# Editing a nanobody against a Peronospora matthiolae DUF4219 protein

The starting design is a nanobody of 118 residues, and the prediction finds no settled way for it to sit on its target, a DUF4219 domain-containing protein from Peronospora matthiolae. All structures and outcomes here come from a computer model, so real binding may differ.

Target sequence, possibly one domain of the protein: MSPKNDSGFKVEPFDGSNYGLWSYKMKMYLMSKGLWGAIAGDETTSAAKEQQAHAAIVLNLRDSQLMHVIDSATAREAWGRLARFHHSHDMANRLC

Starting nanobody: QVQLQESGGGLVQAGGSLRLSCAASAADFSSYWMGWYRQAPGKERAAAAAASSSGETYAADSVKGRFTISRDNAKNTVYLQMNSLKPEDTAVYYCAALLVTARPRTYWGQGTQVTVSS

A model of the two together, with the target as the first chain:
């Protein structure tokens, strides 16, 4: 089931298009649930929050994107693989 | 618990074809995302093709048009038809199964060697 925003946040499952927008919205969603620490490397992240973050990312991917993260054991690994494959469109690369 | 067994690998000349099979022991096989991955010597394991639980299929750009994944939910089996093989396709091919839930789990087979001679 796709993540839901209780306060109007909505993150459409990622199909490979518009990675910048999806990743921004997904980051905001994870922050709103207290889960972003799992990606950011916050050492206080509990095992339960790590698992919740990992599942939230995987559940918000359309099937075409699952192939990039299938052997990722953590939320941070899954997030990083998506970013590397899609080139994240960071400011230096995309907007220049 | 899911167990995966690959078969169908072997030695083939460039331009040839092979069909890989992956038999799964899973109570709810139709619910799994299934994929084929490959690992060439000295390289990281990379995705080759995938089939969703709904039967949609995907292929990596490097094999698009040459490799076709299919699944038979009645036989708990996924296949990889490999056509127009190139020496660069030489690798160990692994079957993978992913259950996408609140606790995502990935299962891997033991692998089957595919060697494409020039």
């Amino acid at each position: 089931m796709s993540p839901k925003n209780d306060s109007g946040f909505k993150v459409e499952p990622f199909d490979g298009s518009n990675y910048g927008l999806w990743s921004y919205k997904m980051k905001m969603y994870l922050m709103s649930k207290g889960l972003w620490g799992a990606i950011a490397g916050d050492e206080t992240t509990s095992a339960a929050k790590e698992q919740q973050a990992h599942a939230a990312i995987v559940l918000n991917l359309r099937d075409s994107q699952l192939m990039h993260v299938i052997d990722s054991a953590t939320a941070r690994e899954a997030w990083g693989r998506l970013a590397r494959f899609h080139h994240s469109h960071d400011m230096a690369n995309r907007l220049c | 618990q899911v167990q995966l067994q690959e078969s169908g690998g072997g030695l083939v000349q460039a331009g040839g074809s092979l069909r890989l099979s992956c038999a799964a022991s899973a109570a709810d096989f139709s619910s799994y995302w299934m994929g084929w991955y490959r690992q060439a010597p000295g390289k990281e394991r990379a995705a080759a093709a995938a089939a969703s639980s709904s039967g949609e299929t995907y292929a990596a750009d490097s094999v698009k048009g040459r490799f076709t994944i299919s699944r038979d939910n009645a036989k708990n089996t996924v296949y990889l038809q490999m056509n127009s093989l190139k020496p660069e396709d030489t690798a160990v091919y692994y079957c993978a199964a992913l259950l996408v839930t609140a606790r995502p789990r990935t299962y891997w087979g033991q692998g089957t060697q595919v060697t494409v001679s020039s």

Residues are numbered sequentially along each chain, without an antibody numbering scheme. Every edit is made to the nanobody, whose binding loops are CDR1, CDR2 and CDR3. Each design is built from and compared with the incumbent, the best design so far.

## Tyr58 to Arg

What happens when Tyr58 in CDR2 becomes Arg?

Result: The design comes out behind in the prediction. Neither it nor the starting design has a reliable placement on the target, so contacts cannot explain the difference. The starting design remains the incumbent.

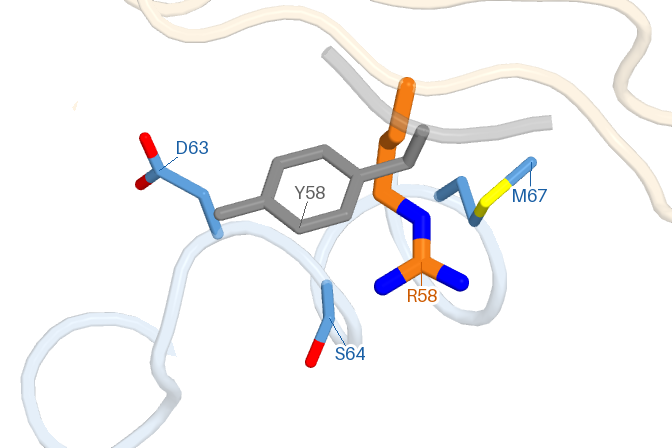
Tyr58 to Arg, with the old side chain in gray, the new one in orange and the target's Asp63, Ser64 and Met67 in blue. These views use one predicted model apiece and draw its polar contacts as dashes; the text counts only contacts that most of the models share.

## Ser53 to Arg

How does Arg fare in place of Ser53 in CDR2?

Result: This design comes out ahead in the prediction and becomes the incumbent. The nanobody now has a defined position, with Arg53 forming a salt bridge to the target's Asp63. Serine is short and neutral, whereas arginine can reach out with a positive charge, which probably gives the loop an anchor.

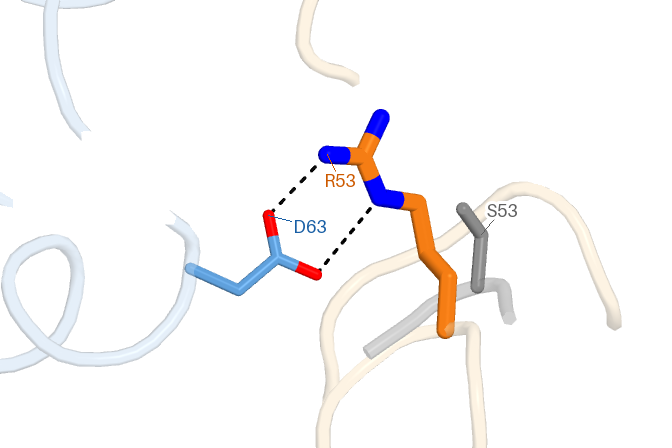
Ser53 to Arg, with the target's Asp63.

## Tyr58 to His

What does changing Tyr58 to His do?

Result: The prediction puts it level with the incumbent, so Tyr58 stays. Either ring rests against the target's Ser64, which suggests that this contact needs neither tyrosine's size nor its hydroxyl.

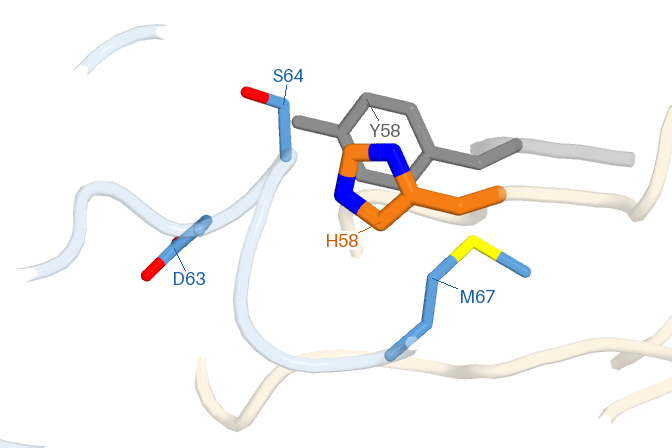
Tyr58 to His, with the target's Asp63, Ser64 and Met67.

## Leu98 to Met and Pro104 to Lys

What follows from two edits in CDR3, Leu98 to Met and Pro104 to Lys?

Result: The pair comes out behind in the prediction and is dropped. In the incumbent, Leu98 lies against the target's Leu66 and Ile70, and Pro104 against its Ala55 and Val58. After the edits, the nanobody's placement is uncertain. Lysine brings charge to a nonpolar patch and methionine is more flexible than leucine, so either edit could be responsible.

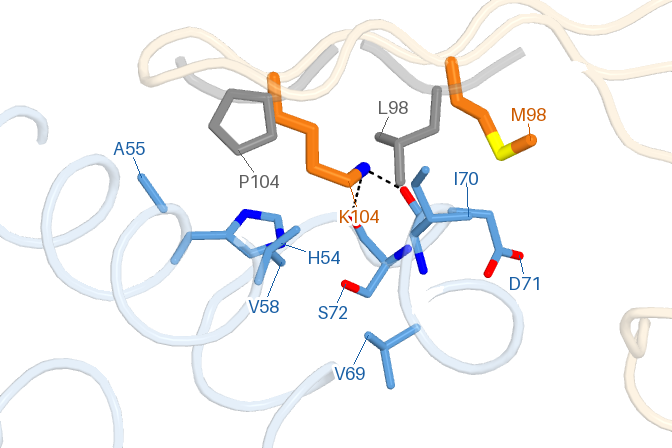
Leu98 to Met and Pro104 to Lys, with target residues including Ala55, Val58 and Ile70.

## Ala102 to Thr and Arg103 to Asn

How does CDR3 respond to Ala102 to Thr together with Arg103 to Asn?

Result: In the prediction this design comes out ahead, and both edits are carried forward. Thr102 only grazes the target's Gln51, Ala55 and Leu59, as alanine did, and Asn103 leans on the target's Gln51, as arginine did. These unchanged contacts do not explain the gain, and neither edit can be credited alone.

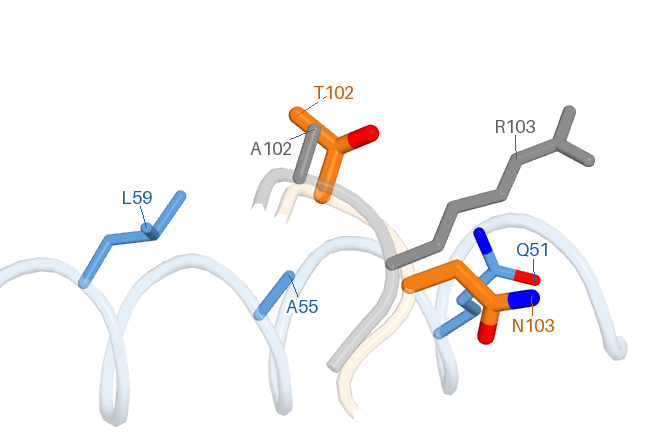
Ala102 to Thr and Arg103 to Asn, with the target's Gln51, Ala55 and Leu59.

## Trp33 to Leu

What happens if Trp33 in CDR1 becomes Leu?

Result: The design comes out far ahead in the prediction and takes over as incumbent. Trp33 lay against the target's Asp63, Leu66, Met67 and Ile70, and hydrogen-bonded to the Asp63 backbone. Leucine gives up Asp63 but keeps the nonpolar partners.

The surrounding interface shifts too. The nanobody's framework residue Tyr37 moves its hydrogen bond from the backbone of the target's Met67 to that of Asp71, and now rests against that residue. The nanobody's Ala50 replaces its Ala47 against Met67, and its Tyr58 leaves Asp63. A smaller side chain at position 33 seems to let the surfaces settle into a better fit, worth more than the lost bond.

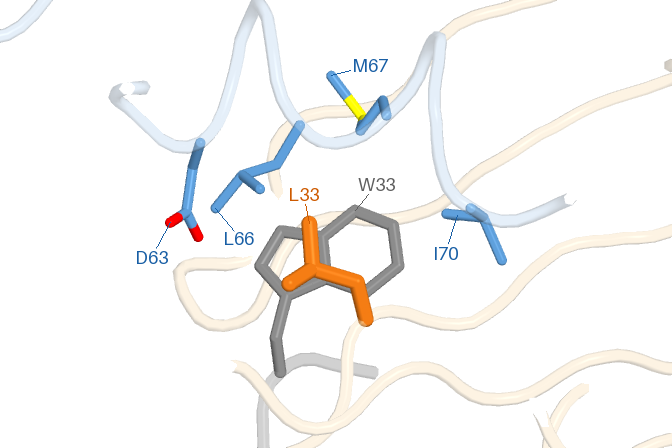
Trp33 to Leu, with the target's Asp63, Leu66, Met67 and Ile70.

## Ser54 to Asn

What is the effect of changing Ser54 in CDR2 to Asn?

Result: The two designs come out level in the prediction, and Ser54 is kept. Both side chains only brush the target's Asp63. The nanobody's Glu56 is no longer near Asp63, but separating these negative charges brings no overall gain.

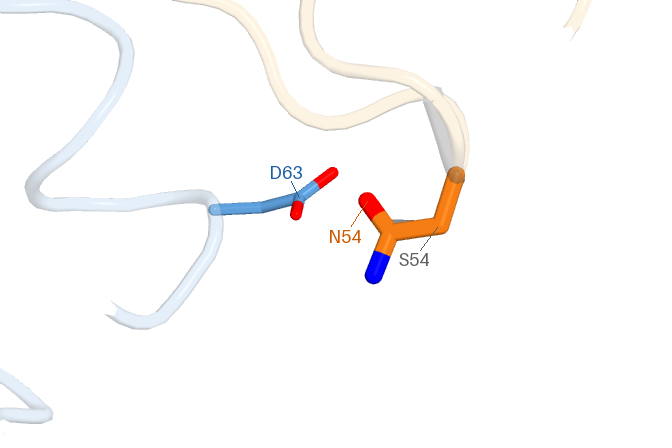
Ser54 to Asn, with the target's Asp63.

## Tyr58 to Arg on the current incumbent

How does Tyr58 to Arg fare in this background?

Result: It comes out even in the prediction and is not carried forward. Tyr58 now lies against the target's Met67 and His68. Arginine keeps those contacts and adds hydrogen bonds to His68 and the target's Ser64 backbone, while the nanobody's Glu56 again moves away from Asp63. The new bonds may merely replace bonds to water. This same edit set the starting design back, so its effect depends on the rest of the nanobody.

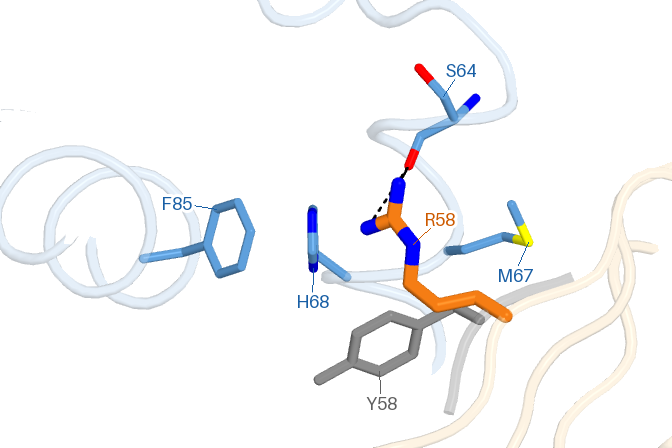
Tyr58 to Arg, with the target's Ser64, Met67, His68 and Phe85.

## Arg53 to Glu

What happens when Arg53 in CDR2 becomes Glu?

Result: The design falls far behind in the prediction, and Arg53 stays. Arginine lies against the target's Asp63, holding it through a salt bridge and a hydrogen bond from the nanobody's backbone. With glutamate, the model cannot place the nanobody reliably. Repulsion probably replaces attraction, which fits the earlier gain from putting a positive charge here.

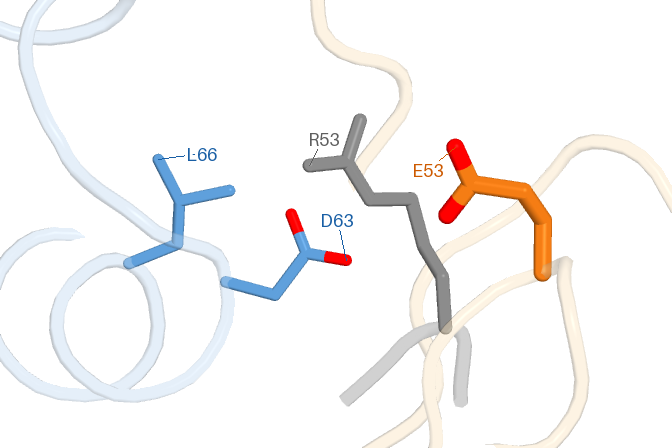
Arg53 to Glu, with the target's Asp63 and Leu66.

## Pro104 to Gly

What does Gly do in place of Pro104 in CDR3?

Result: The prediction leaves this design far behind, and the edit is discarded. Proline nestles against the target's His54, Ala55 and Val58, whereas the glycine design has no clear docking position. Glycine removes both the ring's nonpolar surface and its restraint on the backbone, and either could matter. Losing proline may also explain the earlier design containing Lys104, though Met98 was never tested alone.

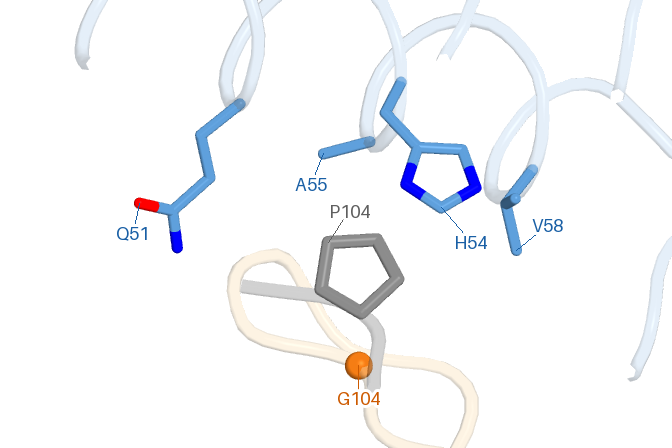
Pro104 to Gly, with the target's Gln51, His54, Ala55 and Val58.

## Thr106 to Phe

How does the nanobody respond when Thr106 in CDR3 becomes Phe?

Result: It comes out far behind in the prediction, so Thr106 is retained. Threonine sits against the target's Ile70 and hydrogen-bonds to its backbone. With phenylalanine, no dependable arrangement emerges. The ring has no hydroxyl to make that bond and may be too bulky for the space.

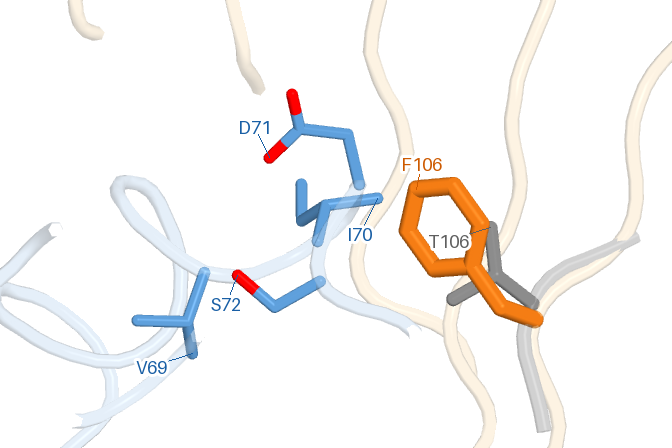
Thr106 to Phe, laid onto the incumbent's pose, with the target's Val69, Ile70, Asp71 and Ser72.

## Ser52 to Arg and Ser54 to Tyr

What comes of pairing Ser52 to Arg with Ser54 to Tyr in CDR2?

Result: Together they come out far behind in the prediction, and both are dropped. Ser52 fits against the target's Asp63 and Met67, and Ser54 skims Asp63. The edited nanobody loses its defined position. Larger side chains may crowd the area around Arg53, but the blame cannot be assigned to either edit.

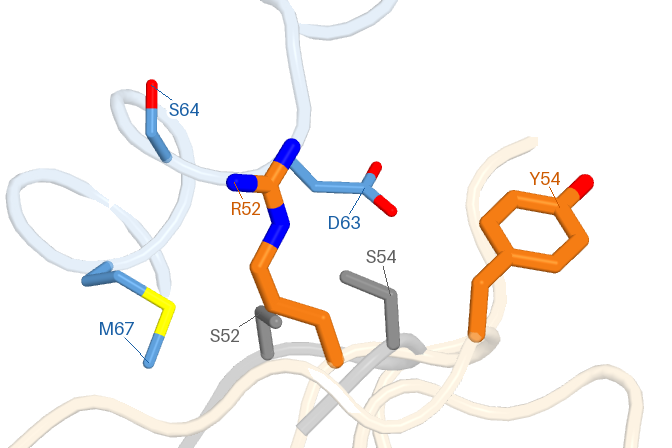
Ser52 to Arg and Ser54 to Tyr, with the target's Asp63, Ser64 and Met67.

## Leu33 to Tyr

What changes if Leu33 in CDR1 becomes Tyr?

Result: This design comes out behind in the prediction, and Leu33 stays. Tyrosine keeps leucine's contacts with the target's Leu66, Met67 and Ile70, reaches Asp63, and hydrogen-bonds to the backbones of Asp63 and Met67.

Elsewhere in the nanobody, Tyr37 bonds to the Met67 backbone again, Tyr58 meets the target's Asp63 and Ser64, and Glu56 moves away from Asp63. Ser52 loses Met67, and Arg53 loses its backbone hydrogen bond to Asp63. This partly resembles the arrangement with Trp33, suggesting that a large aromatic residue here forces a poorer fit despite its hydrogen bonds.

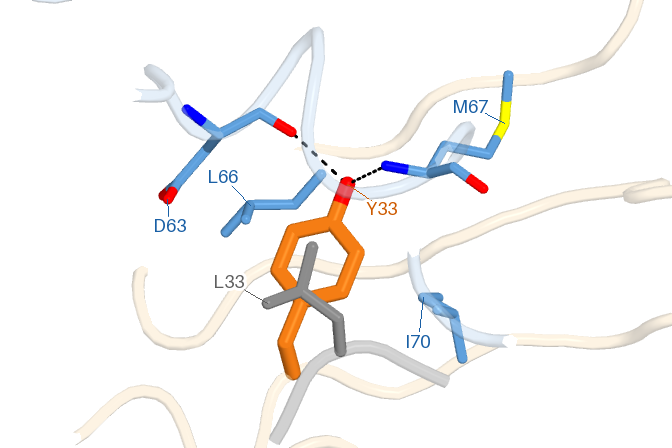
Leu33 to Tyr, with the target's Asp63, Leu66, Met67 and Ile70.

## Tyr58 to Trp

How does Trp compare with Tyr58 in CDR2?

Result: The designs are level in the prediction, so the incumbent stands. Tryptophan rests on the target's Met67 and His68 just as tyrosine does, and its larger ring finds no new partner.

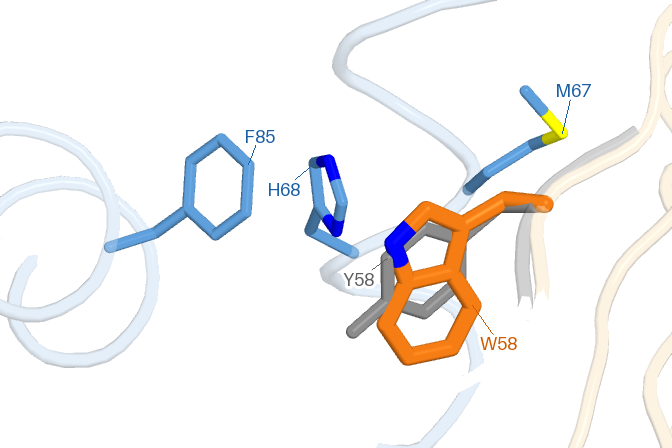
Tyr58 to Trp, with the target's Met67, His68 and Phe85.

## Tyr58 to Gly

What happens when Tyr58 becomes Gly?

Result: This design also comes out level in the prediction, and Tyr58 remains. The contacts with the target's Met67 and His68 disappear, and glycine makes no lasting contact of its own. Position 58 apparently contributes little in this incumbent, even though tyrosine touches the target.

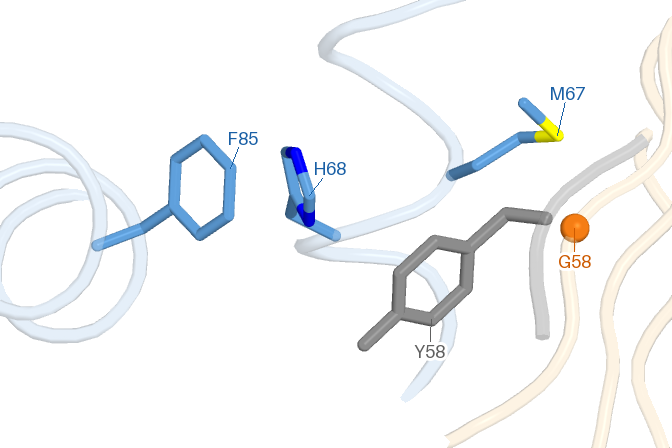
Tyr58 to Gly, with the target's Met67, His68 and Phe85.

## Thr102 to Tyr

What does changing Thr102 in CDR3 to Tyr do?

Result: The prediction shows a tie, and Thr102 is kept. In this background, both residues hydrogen-bond to the target's Gln51 through their own backbone, which probably explains why the side chain can change without cost.

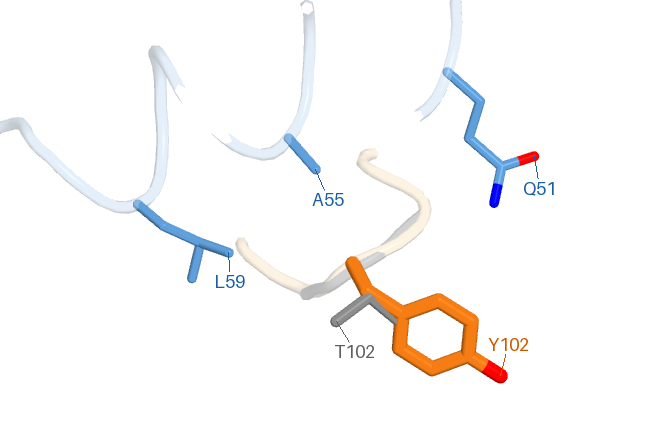
Thr102 to Tyr, with the target's Gln51, Ala55 and Leu59.

## The final design

The best design overall carries Trp33 to Leu, Ser53 to Arg, Ala102 to Thr and Arg103 to Asn. It comes out far ahead of the starting design in the prediction, and its interface is modelled with confidence.

Final nanobody: QVQLQESGGGLVQAGGSLRLSCAASAADFSSYLMGWYRQAPGKERAAAAAASRSGETYAADSVKGRFTISRDNAKNTVYLQMNSLKPEDTAVYYCAALLVTTNPRTYWGQGTQVTVSS

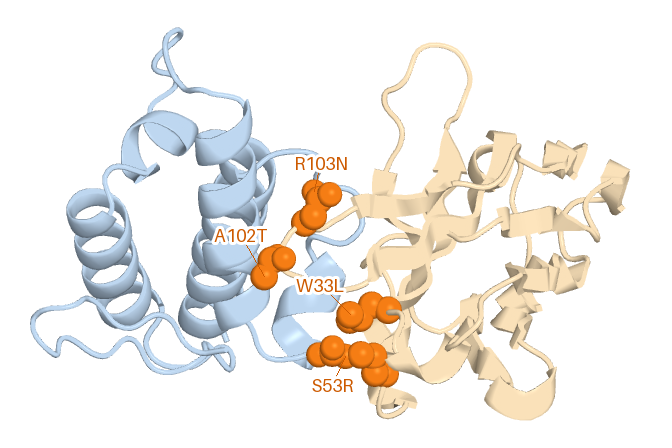
The whole final complex, with the target in pale blue, the nanobody in pale orange and the side chains that differ from the start as orange spheres.

## What this target wants from a binder

The predictions favor covering the target's largely helical surface from Gln51 to His68, along with the loop holding Ile70 and Asp71. They favor a positive side chain, Arg53, facing the target's Asp63, and a medium-sized aliphatic one, Leu33, against its Leu66, Met67 and Ile70. In CDR3 they favor rigid Pro104 against the target's His54, Ala55 and Val58, and small, hydroxyl-bearing Thr106 at the Ile70 backbone.

The nanobody's Leu98 and Val100 add nonpolar contact, and its Tyr37 and Trp108 meet the target's Asp71, but their individual importance is untested. Thr102 and Asn103 are favored as a pair, although position 102 also accepts tyrosine. Position 58 tolerates very different side chains once the interface is established.

The predictions disfavor a negative charge at nanobody position 53, large aromatic residues at 33 or 106, giving up Pro104, and enlarging positions 52 and 54 together. Across these designs, they reward matching charge and shape more consistently than extra hydrogen bonds.